# Nanobody mutations against a Roseburia HPt domain-containing protein

A lone methionine stands out in a largely helical, glutamate-rich site on the target, an HPt domain-containing protein from Roseburia. The binder is a nanobody, whose loops CDR1, CDR2 and CDR3 face this site. Every complex here is a computed model, so every outcome is a prediction rather than a measurement.

Target sequence: MLTHEFEIRKSSVEMERNMTLSECYEEMGADLHEVLRRLKTEERIGKFLKLILKDTNYESLCKALEEKNYEQAFTYIHNLKGLAMNLGLTPLLVPAQELCEELRDGEPERELKPLLDEVAAAYQKVLGIVERLD

Starting nanobody: QVQLAETGGGLVQPGGARTLSCAASESKRIFDSMGWYRQAPGKPRELVAEITIMGSTKYGDSLKGRFTISRDNAANTVNLQMNNLAPEDTALYYCNARRIRAGESYDYWGQGTQVTVSS

This is the structural model for those sequences.
């Protein structure tokens, strides 16, 4: 069994770097057409999508939760949710919205780990795909 | 356990209007899409309207632009405004919510609310 994401080498290294925007959205499980209506062009979408690689809200969210600073955690998850909404990243948006609602009123009413795990998995998947966008 | 509660059904006169509402029992549970289906006696269940978390809508072909769906993501509710109702709109209307996790789709259904358009 593979213990880590195992990349099976395709035909070449350039193929890994030549992922189209359409292929990225398909692999993420998101709908590019919804985003085109909002952002108008693939060029603009691609530029904004690459900014995710520099975003720090997820890291800040994790730190705030470790410190049990739920007010700050809400701010960071709210920002991450907004990013997902603007870029049509539905697989991230849905779990981010759930965590956002759990933190909206301060101390959470249920265990956060399952919610955070879903956000983390979706976020890491998005990062891995965006890194391959040409 | 997710339960969907429909309200707003009942008897209505031809040409009338009615709003159906649906709320999830776990208001913090967020769905990829929510919508309405209907089933008249002896007919298959058919799509009435669907709205995604992004706000994109899809309507069944037979509605002729008479229905409007809307959604409140934070309240986890979906509403269906039905205008110019006719006897062919008589059906049991079901709330649907769809959740996608790890590439798998999970559908949740309400018990249905009856809309009857009297002749």
């Amino acid at each position: 069994m593979l213990t880590h994401e195992f990349e099976i080498r395709k035909s070449s290294v350039e193929m890994e770097r030549n992922m189209t925007l359409s292929e990225c959205y398909e692999e993420m499980g998101a709908d590019l057409h919804e985003v085109l209506r909002r952002l108008k062009t693939e060029e603009r979408i691609g530029k904004f999508l690459k900014l995710i690689l520099k975003d720090t809200n997820y890291e800040s969210l994790c730190k705030a939760l470790e410190e049990k600073n739920y007010e700050q955690a809400f701010t960071y998850i709210h920002n991450l949710k907004g990013l997902a909404m603007n870029l049509g990243l539905t697989p991230l948006l849905v779990p981010a919205q759930e965590l956002c609602e759990e933190l909206r009123d301060g101390e959470p009413e249920r265990e956060l780990k399952p919610l955070l795990d879903e956000v983390a998995a979706a976020y890491q998947k998005v990062l891995g795909i965006v890194e391959r966008l040409d | 356990q997710v339960q969907l509660a429909e309200t707003g059904g009942g008897l209505v006169q031809p040409g009338g209007a009615r709003t159906l509402s649906c709320a999830a029992s776990e208001s913090k549970r967020i769905f990829d899409s929510m919508g309405w289906y209907r089933q008249a006696p002896g007919k298959p269940r058919e799509l009435v309207a669907e709205i995604t978390i992004m706000g994109s809508t899809k309507y069944g072909d037979s509605l002729k632009g008479r229905f409007t769906i809307s959604r409140d993501n934070a309240a986890n509710t979906v509403n269906l405004q039905m205008n110019n109702l006719a006897p062919e709109d008589t059906a049991l209307y079901y709330c649907n919510a769809r959740r996608i996790r790890a590439g798998e789709s999970y559908d949740y259904w309400g018990q249905g609310t009856q809309v009857t358009v009297s002749s």

Numbering is sequential along each chain and follows no antibody scheme. Each variant is made from the template, the best nanobody so far, and all mutations are in the binder.

## I30L and T52D

In CDR1, Ile30 lies against the target's Val94, Gln97 and Glu98, with a backbone hydrogen bond to Glu98. In CDR2, Thr52 hydrogen-bonds to target Glu34. What happens when they become leucine and aspartate?

Result: Predicted binding is much weaker, and no reliable pose emerges. Aspartate may repel Glu34, but the effects of the two mutations cannot be separated.

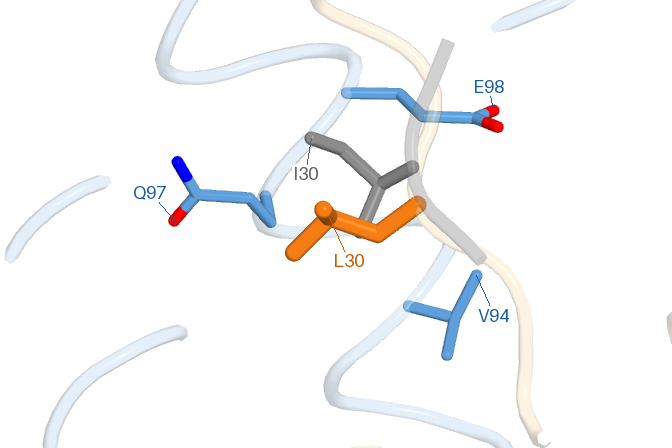
I30L beside target Val94, Gln97 and Glu98, with the old side chain gray, the new one orange and target residues blue. These views use one predicted model apiece and draw its polar contacts as dashes; the text counts only contacts that most of the models share.

## I53P

Ile53 in CDR2 rests on the target's hydrophobic Leu93 and Val94. How does proline fare here?

Result: The variant comes out far behind in the prediction, without a dependable placement. Proline probably restricts the loop's backbone while offering less nonpolar surface.

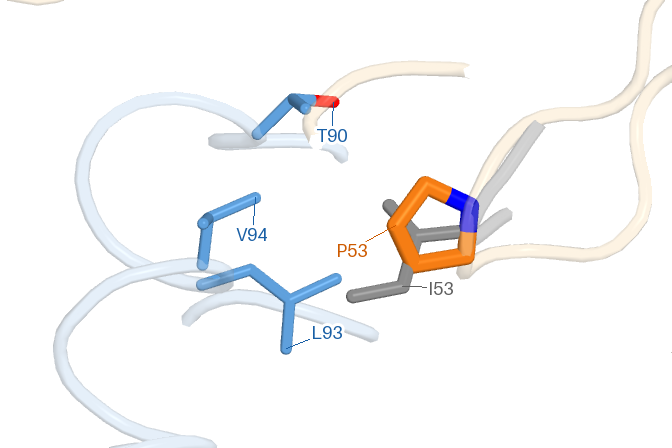
I53P near target Thr90, Leu93 and Val94.

## K28S

Lys28 in CDR1 lies along target Glu101 and Glu102 and forms salt bridges with Glu102 and Glu109. What follows from a change to serine?

Result: Predicted affinity decreases sharply, and the binding geometry becomes uncertain. A short, neutral side chain presumably cannot replace lysine's reach and charge among these glutamates.

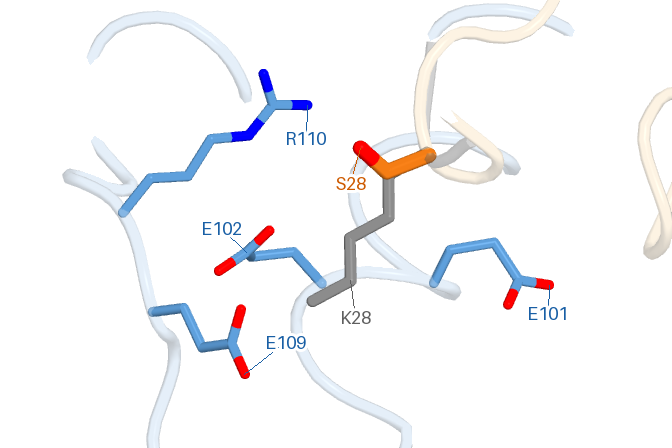
K28S with target Glu101, Glu102, Glu109 and Arg110.

## M54N

Met54 in CDR2 nestles against target Glu34, Met85 and Gly88. How does asparagine compare?

Result: It underperforms greatly in silico, yielding no trustworthy pose. The shorter, polar amide is probably a poor partner for the nonpolar surface around Met85.

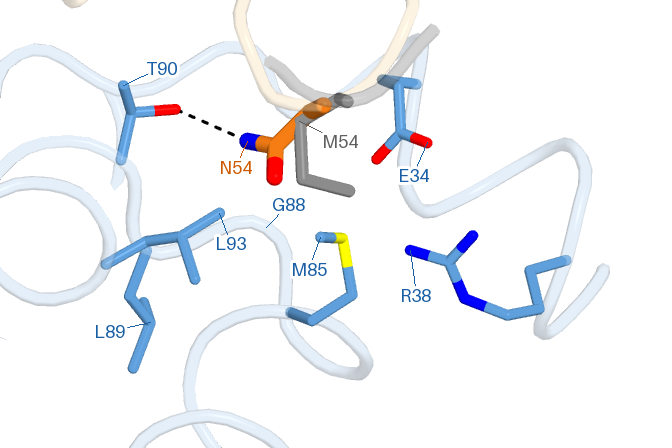
M54N among target residues including Glu34, Met85 and Gly88.

## I30V

Ile30 in CDR1 covers target Val94, Gln97 and Glu98. What does trimming it to valine do?

Result: Predicted affinity increases, and this variant becomes the template. Val30 keeps the same neighbors and the backbone hydrogen bond to Glu98, while binder Arg99 now settles against Val94. The smaller branched side chain may let the loops fit together more closely on this helix.

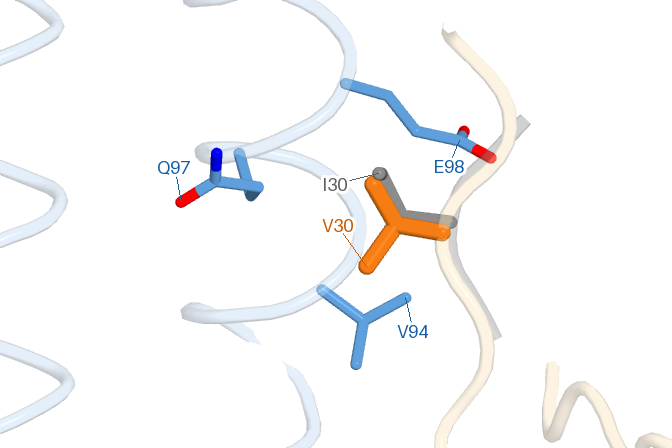
I30V beside target Val94, Gln97 and Glu98.

## M54T

The template's Met54 still meets target Glu34, Met85 and Gly88. What is the effect of threonine?

Result: The mutation is predicted to be deleterious. Thr54 hydrogen-bonds to Glu34, and binder Asp32 gains contact with target Val94, but methionine's packing is gone. The new interactions apparently do not repay that loss.

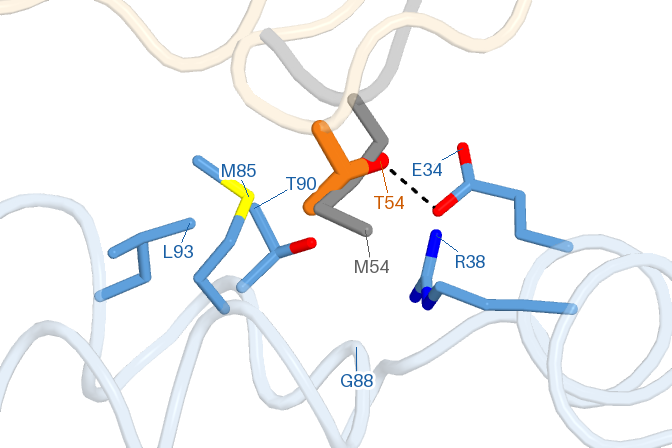
M54T with nearby target residues including Glu34, Met85 and Gly88.

## V30N

Val30 in CDR1 sits against target Val94, Gln97 and Glu98. How does the similarly sized asparagine perform?

Result: Predicted binding is far weaker, with no convincing arrangement of the complex. Burying a polar amide against Val94 likely costs favorable interactions with water.

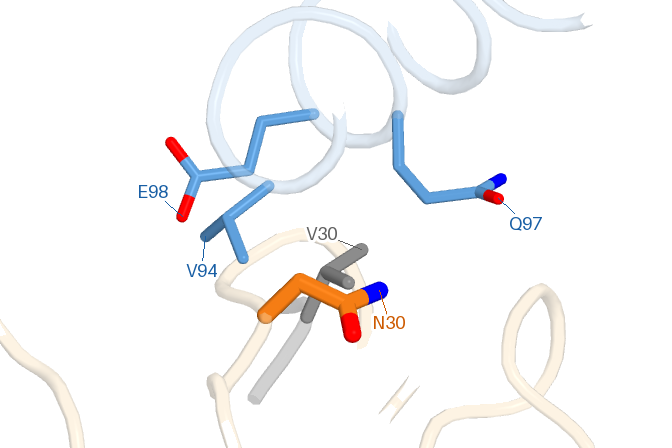
V30N next to target Val94, Gln97 and Glu98.

## D32F

Asp32 in CDR1 only grazes target Thr90 and Val94. What happens with phenylalanine in its place?

Result: This variant falls far behind in the prediction, and its pose is unresolved. The rigid ring may be too bulky for the space, although no contacts are available to confirm this.

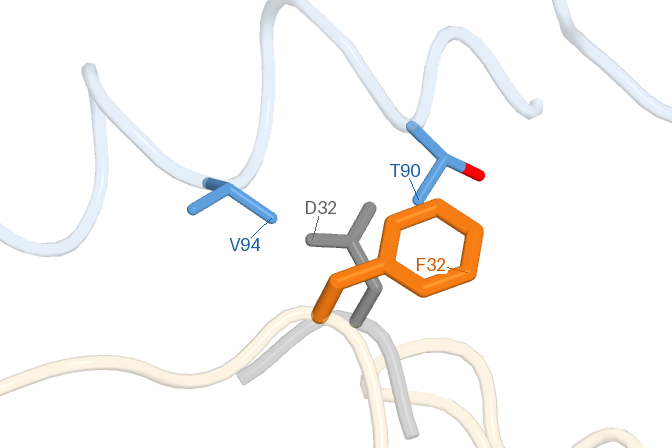
D32F near target Thr90 and Val94.

## R99N

Arg99 in CDR3 leans on target Val94 and forms salt bridges with Glu98 and Glu118. What does asparagine change?

Result: Predicted affinity decreases steeply. Asn99 just brushes Val94, and the nanobody shifts. Binder Val30 loses its backbone hydrogen bond to Glu98, while target Glu34 loses its hydrogen bond with Thr52 and its packing with Ser56. Arginine's long, charged side chain seems to hold the wider interface in register.

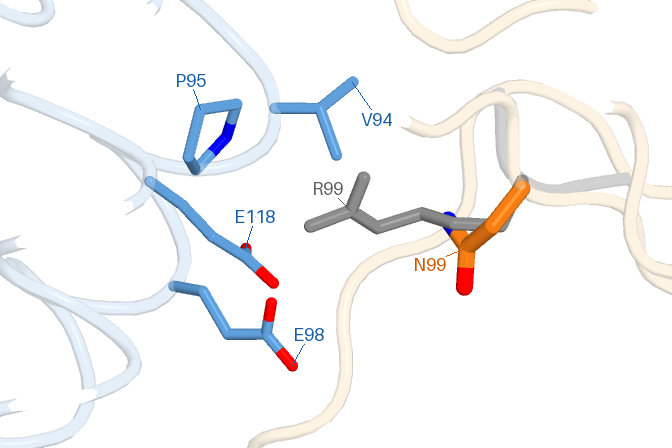
R99N with target Val94, Pro95, Glu98 and Glu118.

## R99P

The same Arg99 spans target Val94, Glu98 and Glu118. How does the design respond to proline?

Result: Proline is predicted to be strongly deleterious, leaving no reliable pose. Like asparagine, it cannot form salt bridges, and it may also distort CDR3.

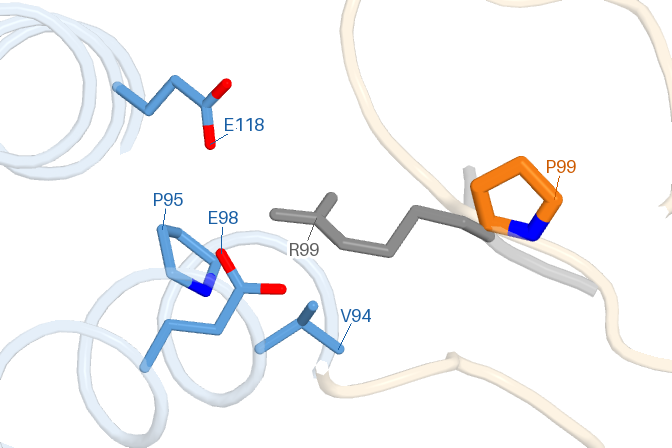
R99P with target Val94, Pro95, Glu98 and Glu118.

## D32K

Binder Asp32 makes only glancing contact with target Thr90 and Val94. What comes of reversing its charge with lysine?

Result: The variant comes out ahead in the prediction, so D32K joins I30V in the template. Lys32 itself still hardly meets the target. Binder Ile100 gains packing on target Pro91, but Ile53 and Arg99 lose theirs on Val94, Arg99 loses its bridge to target Glu118, and binder Arg29 approaches the like-charged target Arg110. These mixed changes do not explain the gain, which may reflect general attraction to an acidic site.

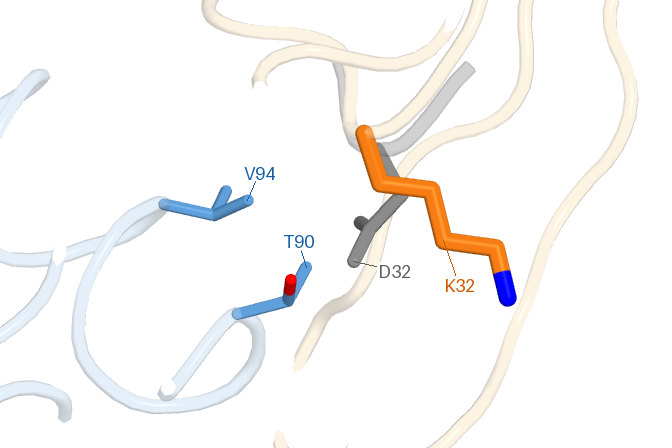
D32K near target Thr90 and Val94.

## F31W and I100G

Phe31 in CDR1 has no lasting contact with the target, whereas Ile100 in CDR3 rests on target Thr90 and Pro91. How do tryptophan at 31 and glycine at 100 fare together?

Result: The pair underperforms in silico. Trp31 remains unengaged and Gly100 merely skims Pro91, although binder Lys32 gains packing on Thr90 and Arg99 regains its bridge to target Glu118. Losing isoleucine's nonpolar bulk is a plausible cause, but neither mutation is tested alone.

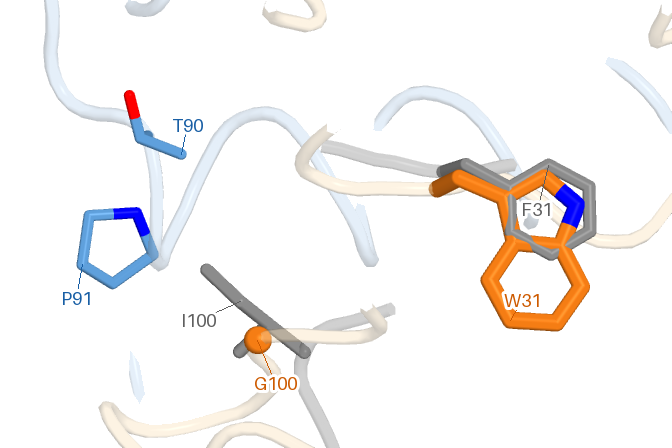
I100G and F31W, shown with target Thr90 and Pro91.

## K28V

In the current template, Lys28 lies against target Glu101 and pairs with the charges of Glu102 and Glu109. What does valine do here?

Result: Predicted binding is much weaker. Val28 makes no persistent contact, and binder Val30 comes away from target Val94 and Gln97. Binder Ser27 gains a hydrogen bond to Glu101, but like charges now meet: binder Glu26 nears target Glu98, and binder Arg29 leaves target Arg110 for Lys81. Together with K28S, this suggests that lysine anchors CDR1 through its charge and length.

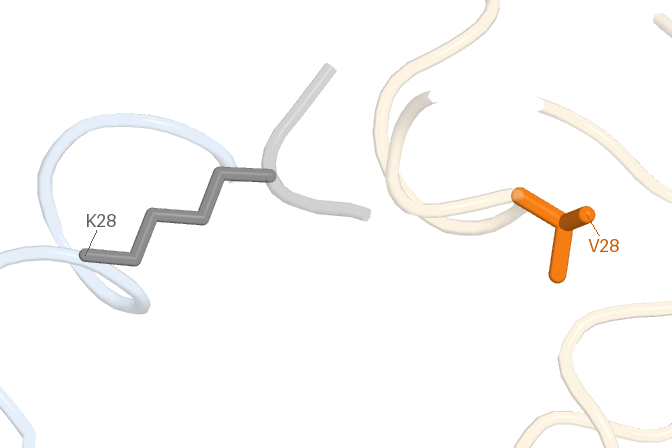
K28V with the old binder laid onto the new pose and no target residue close enough to draw.

## R29H

Arg29 in CDR1 forms a salt bridge with target Glu98 but also sits near the positive Arg110. What is the net effect of histidine?

Result: Predicted affinity decreases. His29 has only marginal contact with either residue, so the salt bridge appears to be worth more than any relief from repulsion.

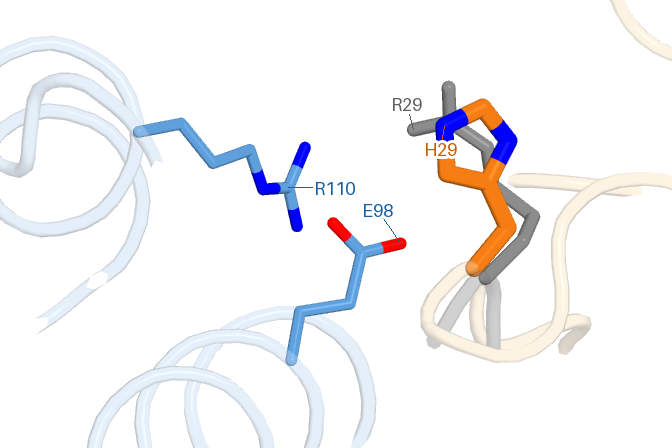
R29H with target Glu98 and Arg110.

## T52H

Thr52 in CDR2 hydrogen-bonds to target Glu34. How does histidine compare at this position?

Result: It comes out behind in the prediction. His52 lies against target Thr90 instead of bonding to Glu34, and binder Ser56 loses its packing on Glu34. A small hydroxyl side chain probably suits the geometry around this glutamate better.

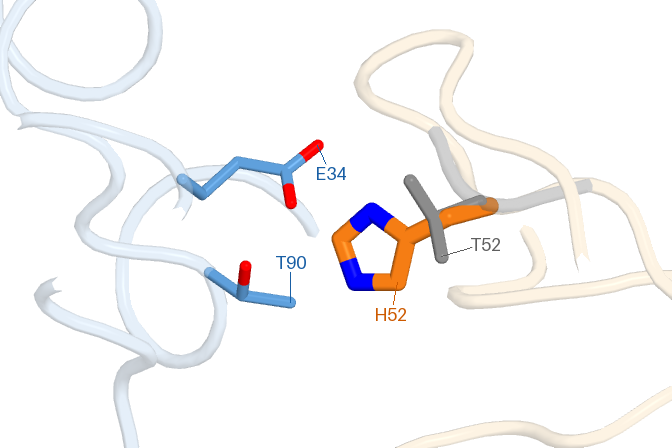
T52H with target Glu34 and Thr90.

## M54Y and R101T

Met54 in CDR2 contacts target Glu34, Met85 and Gly88, while Arg101 in CDR3 forms a salt bridge with target Glu118. What happens when they become tyrosine and threonine?

Result: Predicted binding is much stronger, and both mutations enter the template. Tyr54 keeps methionine's partners, extends to target Thr90 and Leu93, and hydrogen-bonds to the backbone and side chain of Thr90. Thr101 only brushes target Pro91 and Glu118.

Elsewhere, binder Arg99 recovers target Val94 and Glu118, Lys32 settles on Thr90, and Arg29 moves clear of target Arg110, though Ser56 loses packing on Glu34. Tyrosine plausibly helps by pairing a broad ring with a well-placed hydroxyl, and removing Arg101 may free Glu118 for Arg99. Neither mutation can be credited separately.

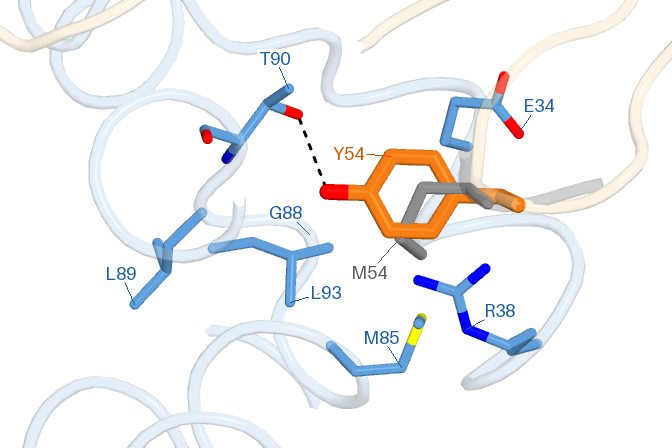
M54Y among target residues including Glu34, Met85, Gly88, Thr90 and Leu93.

## Y54V and T101R

Binder Tyr54 stretches from target Glu34 and Met85 to Gly88, Thr90 and Leu93, while Thr101 scarcely reaches target Pro91 and Glu118. What follows from valine at 54 with arginine restored at 101?

Result: The variant underperforms by a wide margin in silico. Val54 retains only Glu34 and Met85, and Arg101 again bridges to Glu118. Binder Lys28 loses packing on target Glu101, Arg99 leaves target Val94, and Ile100 trades Thr90 for Val94. The restored salt bridge does not rescue the design, which is consistent with an important role for tyrosine, though both positions again change together.

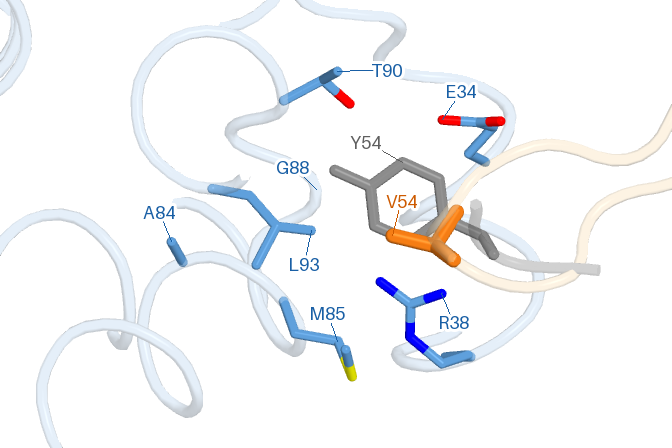
Y54V among target residues including Glu34, Met85, Thr90 and Leu93.

## A102G

Ala102 in CDR3 tucks against target Ala121 and Ala122, and its backbone hydrogen-bonds to Lys125. What does removing its methyl group do?

Result: Glycine is predicted to be deleterious. Gly102 keeps only a faint contact with Lys125, while binder Lys28 and Tyr54 lose packing on target Glu101 and Thr90, respectively. The methyl probably fits the shallow alanine surface, and glycine may also loosen the loop.

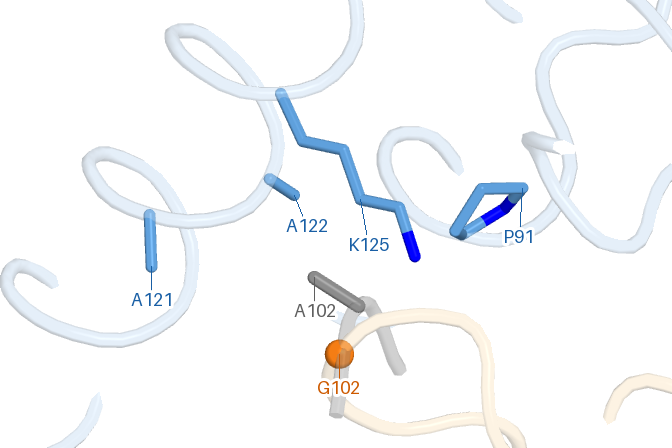
A102G near target Pro91, Ala121, Ala122 and Lys125.

## I30V, D32K, M54Y and R101T together

The best design carries these four mutations. It comes out far ahead of the starting nanobody in the prediction, and its interface is modelled with confidence.

Final nanobody: QVQLAETGGGLVQPGGARTLSCAASESKRVFKSMGWYRQAPGKPRELVAEITIYGSTKYGDSLKGRFTISRDNAANTVNLQMNNLAPEDTALYYCNARRITAGESYDYWGQGTQVTVSS

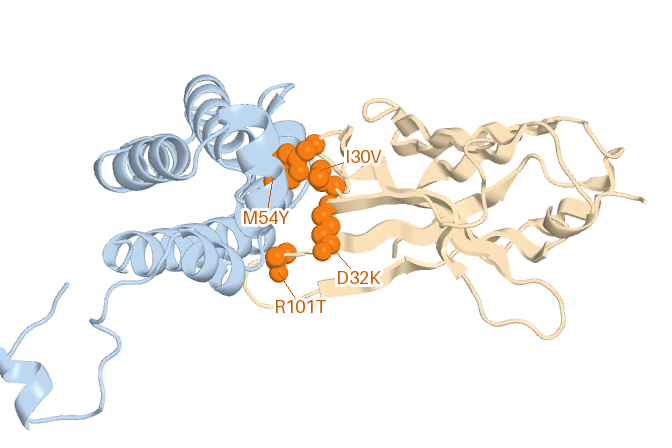
The whole final complex, with the target pale blue, the binder pale orange and the side chains of I30V, D32K, M54Y and R101T as orange spheres.

## What this target wants from a binder

The predictions favor long, positive side chains facing the target's glutamates: binder Lys28 at Glu102, Arg29 at Glu98, and Arg99 between Glu98 and Glu118. Lysine is also preferred to aspartate at binder position 32, whereas arginine at 101 is dispensable, at least alongside Tyr54.

They also favor closely fitted nonpolar groups, with binder Val30 on target Val94, Ile53 on Leu93, Ile100 on Thr90 and Pro91, and Ala102 on Ala121 and Ala122. Near target Met85, position 54 does best with a large side chain, and the leading design combines tyrosine there with Thr101. The small hydroxyl residues Thr52 and Ser56 supply hydrogen bonds to target Glu34, with Ser56 also reaching Arg37.

The models disfavor short, neutral replacements at binder positions 28 and 99, histidine at 29 or 52, asparagine at 30, phenylalanine at 32 and small residues at 54. They likewise argue against proline at 53 or 99, and against glycine where CDR3 lays a side chain on the target.